# Substitutions in a minibinder against a HEPN domain-containing protein

The target is a HEPN domain-containing protein: MKKASDFVGYLFLARDVAHSVHLNTRSFAKHMALQGFYDGIVDLADKFAEAYQGRHGLIGGISLQTAKKTTNVVEFLENQLEEIEGCRYDVVSDKDTPLQNIIDEIVGLYLSTLYKLKFLA

Starting binder: RSKALEAIERILEVGTQEQKEEFLELLGDNPKWSPEQQRTVVAYIVKIANGDDAAIEEMLAKMREARAAN

Backbone model:
């Protein structure tokens, strides 16, 4: 993944999956952890997109993806985190520290959510 | 495989119950760390992933410091 528009859309996919699982779980602990995730990821995606456009110009159309039925949200988030960490320097230069710092915040949100989900399981 | 995911699994496997509960509490506050504070915590995460189990308590100490500074 190399385009910022695809990266932002990828984060919105995570929001939609987390929100869907949040509405369908009977676990109060999972319910709250996933709410913290989809609320936080929207704010961070907005922060990233606004900073990116301020530095690099228009992102263009956001690539919206349809959420699929997810049977294992932990595995889904783990796979997304690995993709983000694998592509972050293709999306933004490693010298663009303000944008890379926002990606660090995104990674931190994935990690804190994954720990909560695994600990409470 | 991400070093951070390895560290999480290591903490769940070898951490004391008190360490695991404190990590949950410190994460649950969703710390408003500076990028520098976040990078410091990440450095300890890498140590934990590499098998330095003593770094678990050091990481928690840094997270407490970051929480107290906010």
């Amino acid at each position: 993944m190399k385009k910022a528009s695809d990266f932002v859309g990828y984060l919105f996919l995570a929001r939609d999956v987390a929100h869907s699982v949040h509405l369908n779980t009977r676990s109060f602990a999972k319910h709250m952890a996933l709410q913290g995730f989809y609320d936080g990821i929207v704010d961070l995606a907005d922060k990233f997109a606004e900073a990116y456009q301020g530095r690099h110009g228009l992102i263009g159309g956001i690539s919206l993806q349809t959420a699929k039925k997810t049977t294992n949200v932990v595995e889904f988030l783990e796979n997304q985190l690995e993709e983000i960490e694998g592509c972050r320097y293709d999306v933004v230069s490693d010298k663009d520290t303000p944008l890379q710092n926002i990606i660090d915040e995104i990674v931190g949100l994935y990690l804190s959510t994954l720990y909560k989900l695994k600990f409470l399981a | 495989r991400s070093k951070a995911l390895e560290a999480i699994e290591r903490i769940l496997e070898v951490g004391t119950q008190e360490q695991k509960e404190e990590f949950l509490e410190l994460l649950g506050d969703n710390p408003k760390w500076s990028p520098e504070q976040q990078r410091t915590v990440v450095a300890y995460i890498v140590k934990i992933a590499n098998g330095d189990d003593a770094a678990i308590e050091e990481m928690l100490a840094k997270m407490r410091e970051a929480r107290a500074a906010n």

All structures and binding effects here are computed estimates, and none has been tested experimentally.

## The contact patches at target Ser112 and Glu78

The first variant is p.Asn30His, in binder helix 2. The starting design cannot be placed reliably on the target, so Asn30 has no assignable contacts. Computed binding goes up sharply, and the change is kept. His30 rests against target Gly108, Leu109 and Ser112. Glycine leaves a shallow hollow on a helix, which a flat ring may cover better than a small amide.

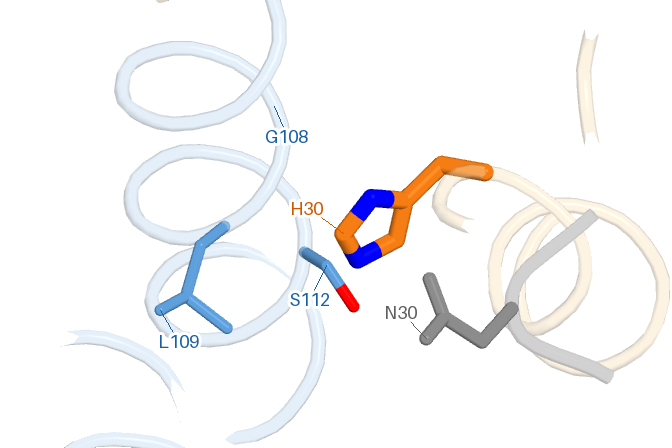
p.Asn30His near target Gly108, Leu109 and Ser112, with the old binder overlaid on the new pose (old side chain gray, new orange, target blue). Here and below, any dashes link polar atoms that lie close in one sampled model; the text follows the consensus of the predictions, so the two can differ.

Each variant is built on the best design so far and compared with it. Next, p.Leu5Asn comes with p.Gln38His. Leu5 in helix 1 touches target Glu78, Leu81 and Glu82, while Gln38 in helix 3 contacts target Asp104 and hydrogen-bonds to its backbone. The pair is predicted to be very helpful, and both carry forward. Asn5 retains only the Glu78 contact, and His38 meets Asp104 without the hydrogen bond. An amide may suit the acidic surroundings better than leucine, but neither change can be credited alone.

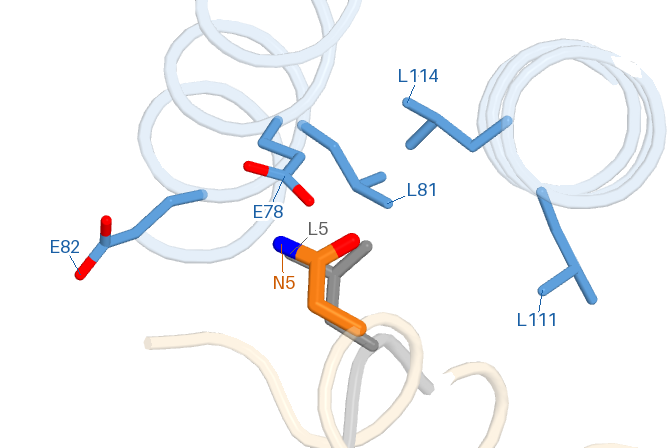
p.Leu5Asn beside target Glu78, Leu81 and Glu82.

## Around target Phe119 and Leu111

In p.Leu24Val with p.His38Tyr, the original leucine lies in helix 2 against target Tyr115, Lys116 and Phe119, and the histidine against target Asp104. Computed binding goes down steeply from the best design so far. Val24 loses Lys116, while Tyr38 hydrogen-bonds to the target backbone at Asp104 and Gly108. Valine may be too short or tyrosine too bulky.

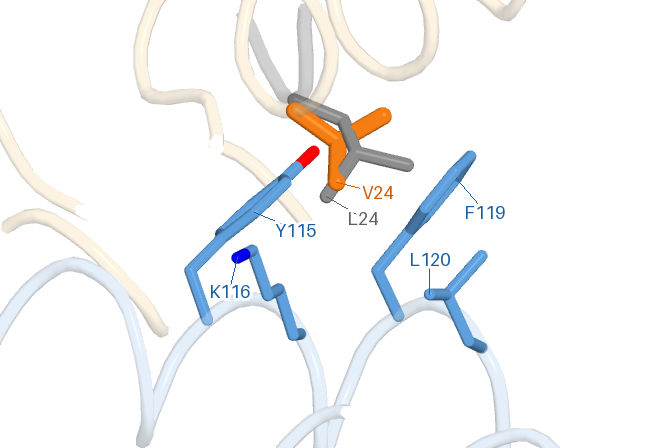
p.Leu24Val facing target Tyr115, Lys116, Phe119 and Leu120.

Another variant combines p.Arg1His and p.Leu24Glu. The N-terminal Arg1 has a backbone hydrogen bond with target Glu82, and Leu24 sits against target Tyr115, Lys116 and Phe119. This is predicted to be harmful. Both new residues keep those contacts, but binder His30 leaves target Gly108 and Ser112. Partly burying a carboxylate against aromatic rings is one plausible cost.

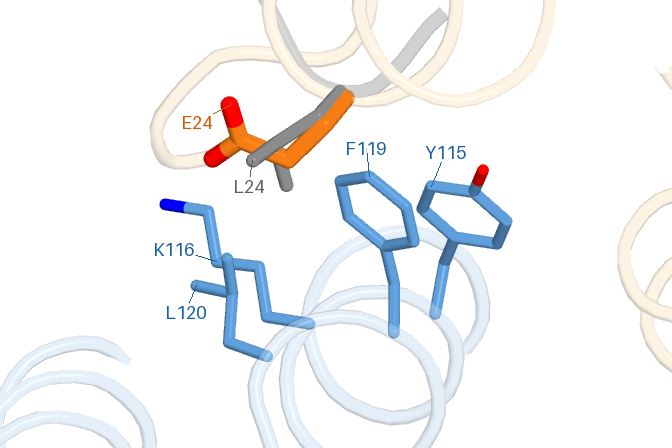
p.Leu24Glu with target Tyr115, Lys116, Phe119 and Leu120.

On its own, p.Ala4Leu enlarges a helix 1 residue that just grazes target Leu81 and Leu111. Computed binding goes far down. The binder no longer has a dependable placement, perhaps because there is too little room for leucine.

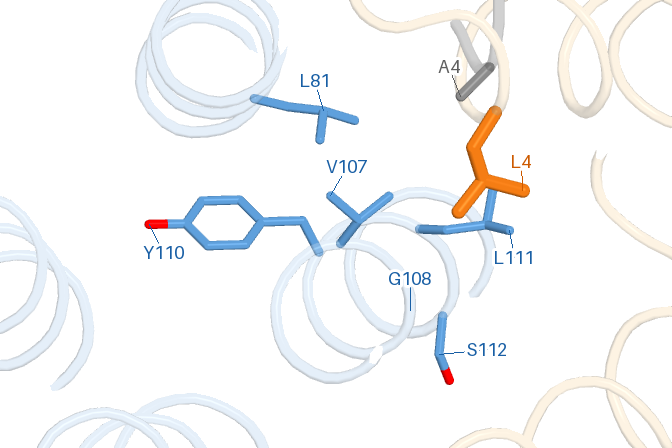
p.Ala4Leu overlaid on the earlier pose, near target Leu81, Val107 and Leu111.

In helix 2, p.Lys20Arg accompanies p.Glu21Met. Lys20 has a backbone hydrogen bond with target Tyr115 and leans on target Phe119, which Glu21 only brushes. Together they are predicted to be very harmful. No trustworthy complex emerges, so contacts cannot explain why.

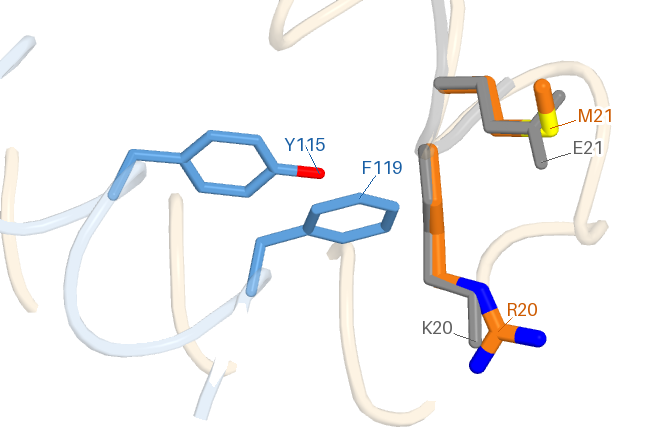
p.Lys20Arg and p.Glu21Met overlaid on the earlier pose, by target Tyr115 and Phe119.

The next pair is p.Glu9Asp and p.Ile45Met. Glu9 in helix 1 forms a salt bridge with target Lys118, close to the like-charged target Glu78. Ile45 in helix 3 has no consistent target contact. Computed binding goes up, and both changes join the best design so far. Asp9 keeps the same charged neighbors, and Met45 reaches target Leu111. Binder Arg1 also gains a salt bridge with Glu78, while binder Ser2 and Ala4 settle against target Leu81 and Leu111, respectively. Methionine's reach may extend the hydrophobic contact, though its share of the gain is unknown.

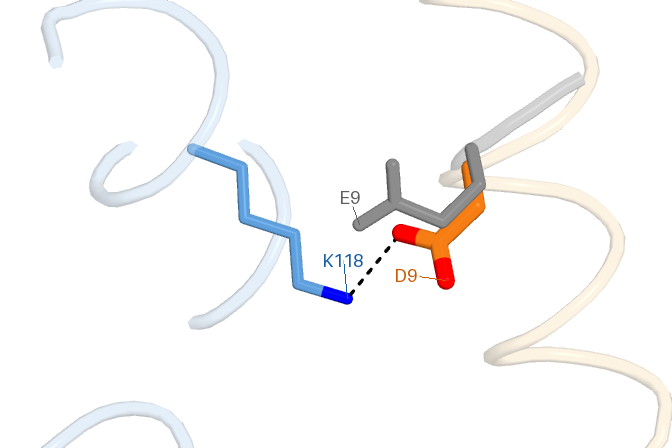
p.Glu9Asp next to target Lys118.

## Binder helices 2 and 3 along the target surface

The change p.Phe23Tyr adds a hydroxyl to a helix 2 ring that sits against target Tyr115. It is predicted to be strongly harmful. Tyr23 only skims target Tyr115 and Leu120, and binder Arg1 loses its salt bridge. The hydroxyl may be hard to accommodate without shifting the binder.

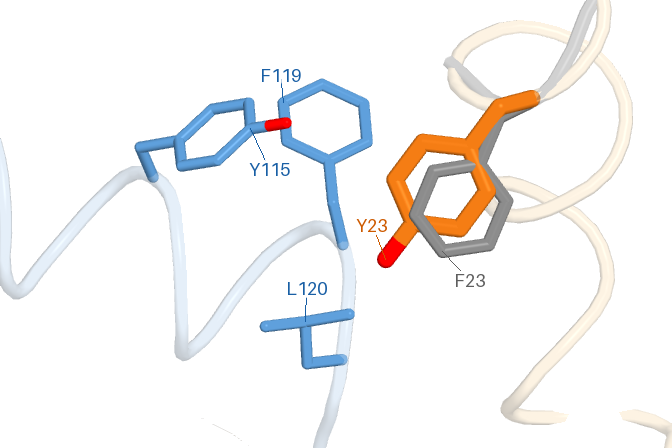
p.Phe23Tyr near target Tyr115, Phe119 and Leu120, with the old binder overlaid on the new pose.

With p.Arg1Asn and p.His30Leu, the residues replaced are the arginine paired with target Glu78 and the histidine covering target Gly108, Leu109 and Ser112. Computed binding goes down a long way. Asn1 hardly reaches target Glu82, and Leu30 holds only Gly108. The lost charge pair, the reduced coverage or both could be responsible.

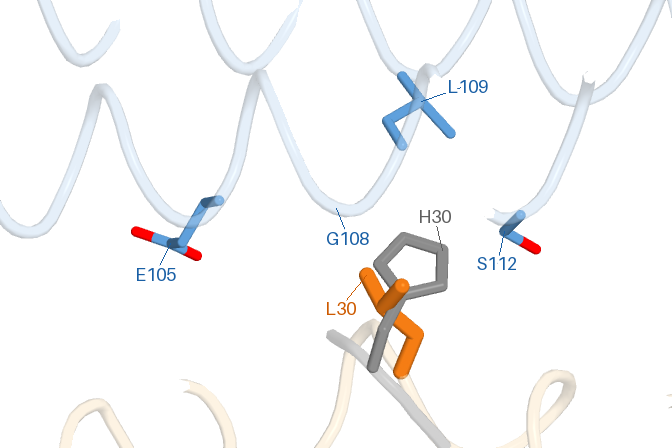
p.His30Leu with target Glu105, Gly108, Leu109 and Ser112.

The combination of p.Glu21Leu and p.Leu24Tyr replaces two helix 2 residues that touch target Phe119, with Leu24 also meeting target Tyr115 and Lys116. Computed binding goes down drastically. The binder's position becomes uncertain, leaving no contacts to explain the result.

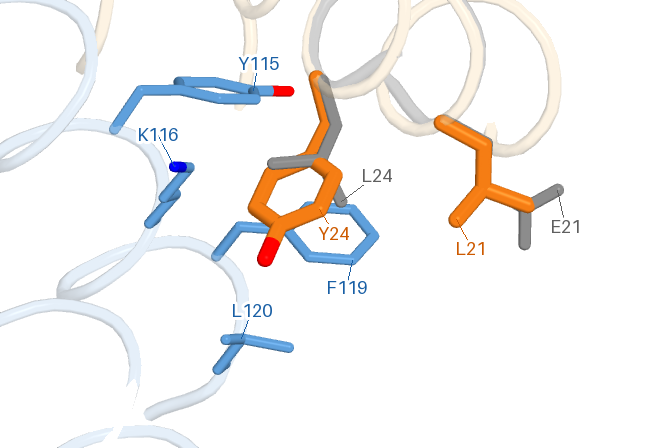
p.Leu24Tyr and p.Glu21Leu overlaid on the earlier pose, by target Tyr115, Lys116 and Phe119.

A single change, p.His38Phe, swaps the helix 3 ring that touches target Asp104. The prediction is that it is very harmful. Phe38 keeps Asp104 and adds target Val107, but binder Arg1 loses its salt bridge and binder His30 loses target Gly108. A smaller, polar ring probably fits better beside the aspartate, which also agrees with the Tyr38 variant.

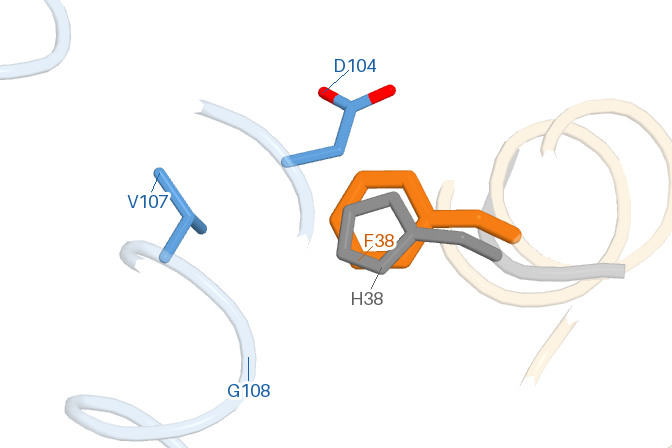
p.His38Phe beside target Asp104, Val107 and Gly108.

Back in helix 2, p.Phe23Leu replaces the ring against target Tyr115 with an aliphatic side chain. Computed binding goes down heavily. Leu23 still touches Tyr115, but binder Arg1 parts from target Glu78 and binder His30 from target Gly108. Taken with Tyr23, this suggests that phenylalanine's particular shape matters.

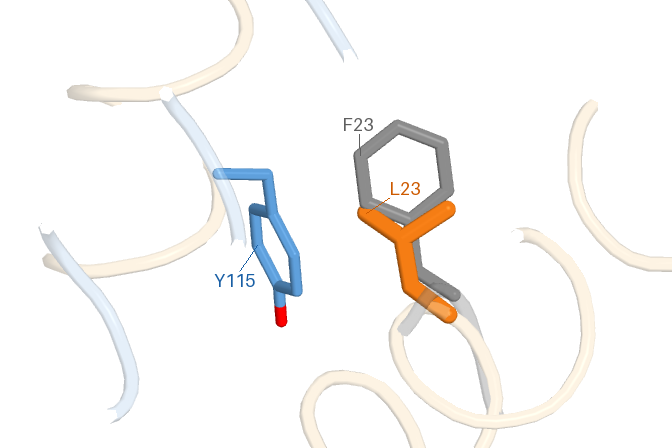
p.Phe23Leu against target Tyr115.

Then p.Lys3Gln is paired with p.Leu24Tyr. Lys3 in helix 1 lightly touches target Glu85, and Leu24 meets target Tyr115, Lys116 and Phe119. The combination is predicted to be harmful. Gln3 has no lasting contact, while Tyr24 keeps leucine's partners and adds target Leu120. These contacts do not explain the decline.

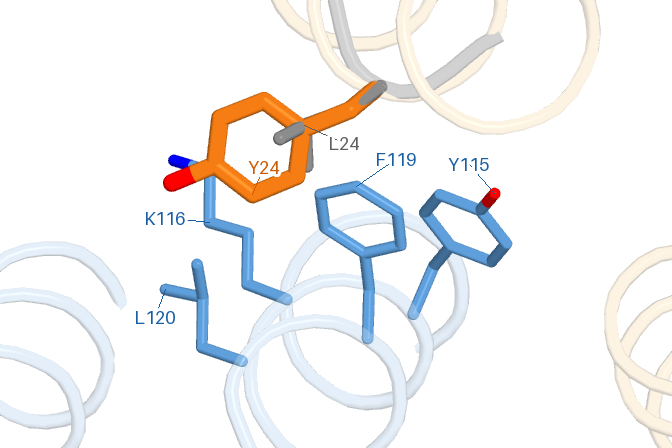
p.Leu24Tyr among target Tyr115, Lys116, Phe119 and Leu120.

## Binder helix 1 and target Tyr115

In p.Ile8Leu with p.His38Phe, the isoleucine starts against target Leu111 and Tyr115, and the histidine against target Asp104. Computed binding goes down. Leu8 adds target Leu114 and Phe38 adds target Val107, but binder His30 slips off target Gly108 and Ser112. Since Phe38 alone fares worse, Leu8 need not be the cause.

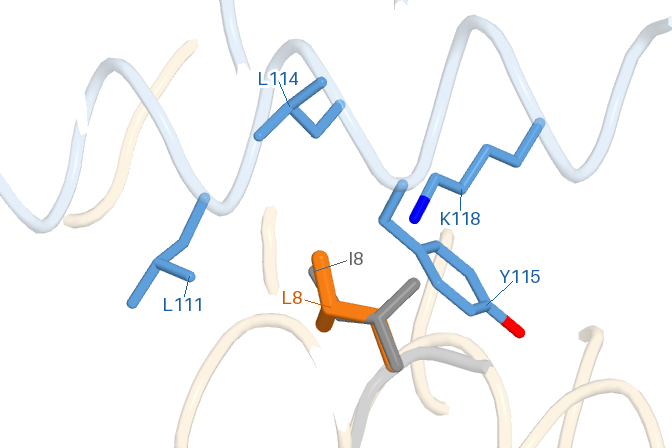
p.Ile8Leu with target Leu111, Leu114, Tyr115 and Lys118.

The changes p.Arg1Lys and p.Ile11Leu alter the partner of target Glu78 and a helix 1 residue at the fringe of target Tyr115. They are jointly predicted to be harmful. Leu11 meets Tyr115 more fully, but Lys1 has only a backbone hydrogen bond with target Glu82, and binder His30 again loses target Gly108 and Ser112. Positive charge alone may not be enough to preserve the salt bridge.

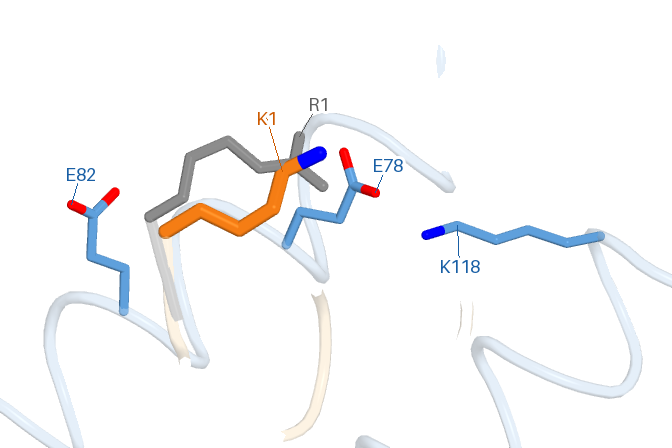
p.Arg1Lys near target Glu78, Glu82 and Lys118.

In p.Leu12Ile with p.Leu24Phe, both original leucines contact target Tyr115 and Phe119, with Leu12 also reaching target Lys118 and Leu24 target Lys116. Computed binding goes down greatly. The model finds no reliable arrangement, so a shape mismatch at either position is only a guess.

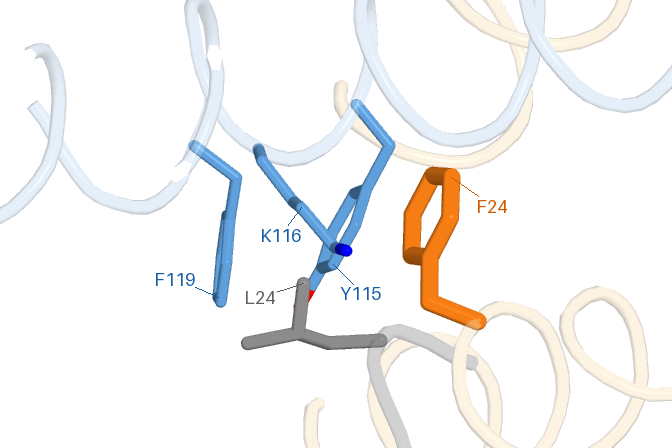
p.Leu24Phe overlaid on the earlier pose, by target Tyr115, Lys116 and Phe119.

## The whole interface

The best design overall carries p.Leu5Asn, p.Glu9Asp, p.Asn30His, p.Gln38His and p.Ile45Met. Its interface is confidently modeled, and its computed binding is far above the start's.

Final binder: RSKANEAIDRILEVGTQEQKEEFLELLGDHPKWSPEQHRTVVAYMVKIANGDDAAIEEMLAKMREARAAN

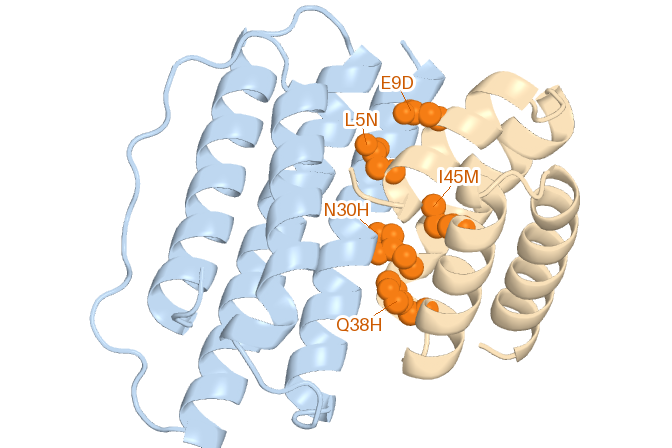
The final complex, with the target pale blue, the binder pale orange and side chains that differ from the start as orange spheres.

The predictions favor a closely fitted hydrophobic face, in which binder Ile8, Leu12, Phe23, Leu24, Leu27 and Met45 cover target Leu111, Tyr115 and Phe119, flanked by binder Lys20 and Glu21. They favor histidine at binder position 30, over target Gly108 and Ser112, and at 38, beside target Asp104. At the polar edge, the preferred design uses Arg1, Asn5 and Asp9 to engage target Glu78 and Lys118.

Single changes argue against leucine at binder position 4, tyrosine or leucine at 23, and phenylalanine at 38. Every replacement tried for binder Leu24 or Arg1 also comes with lower computed binding, though always alongside another change. Added contacts are not enough when binder His30 shifts or Arg1 loses its salt bridge with target Glu78, so the predictions favor preserving both.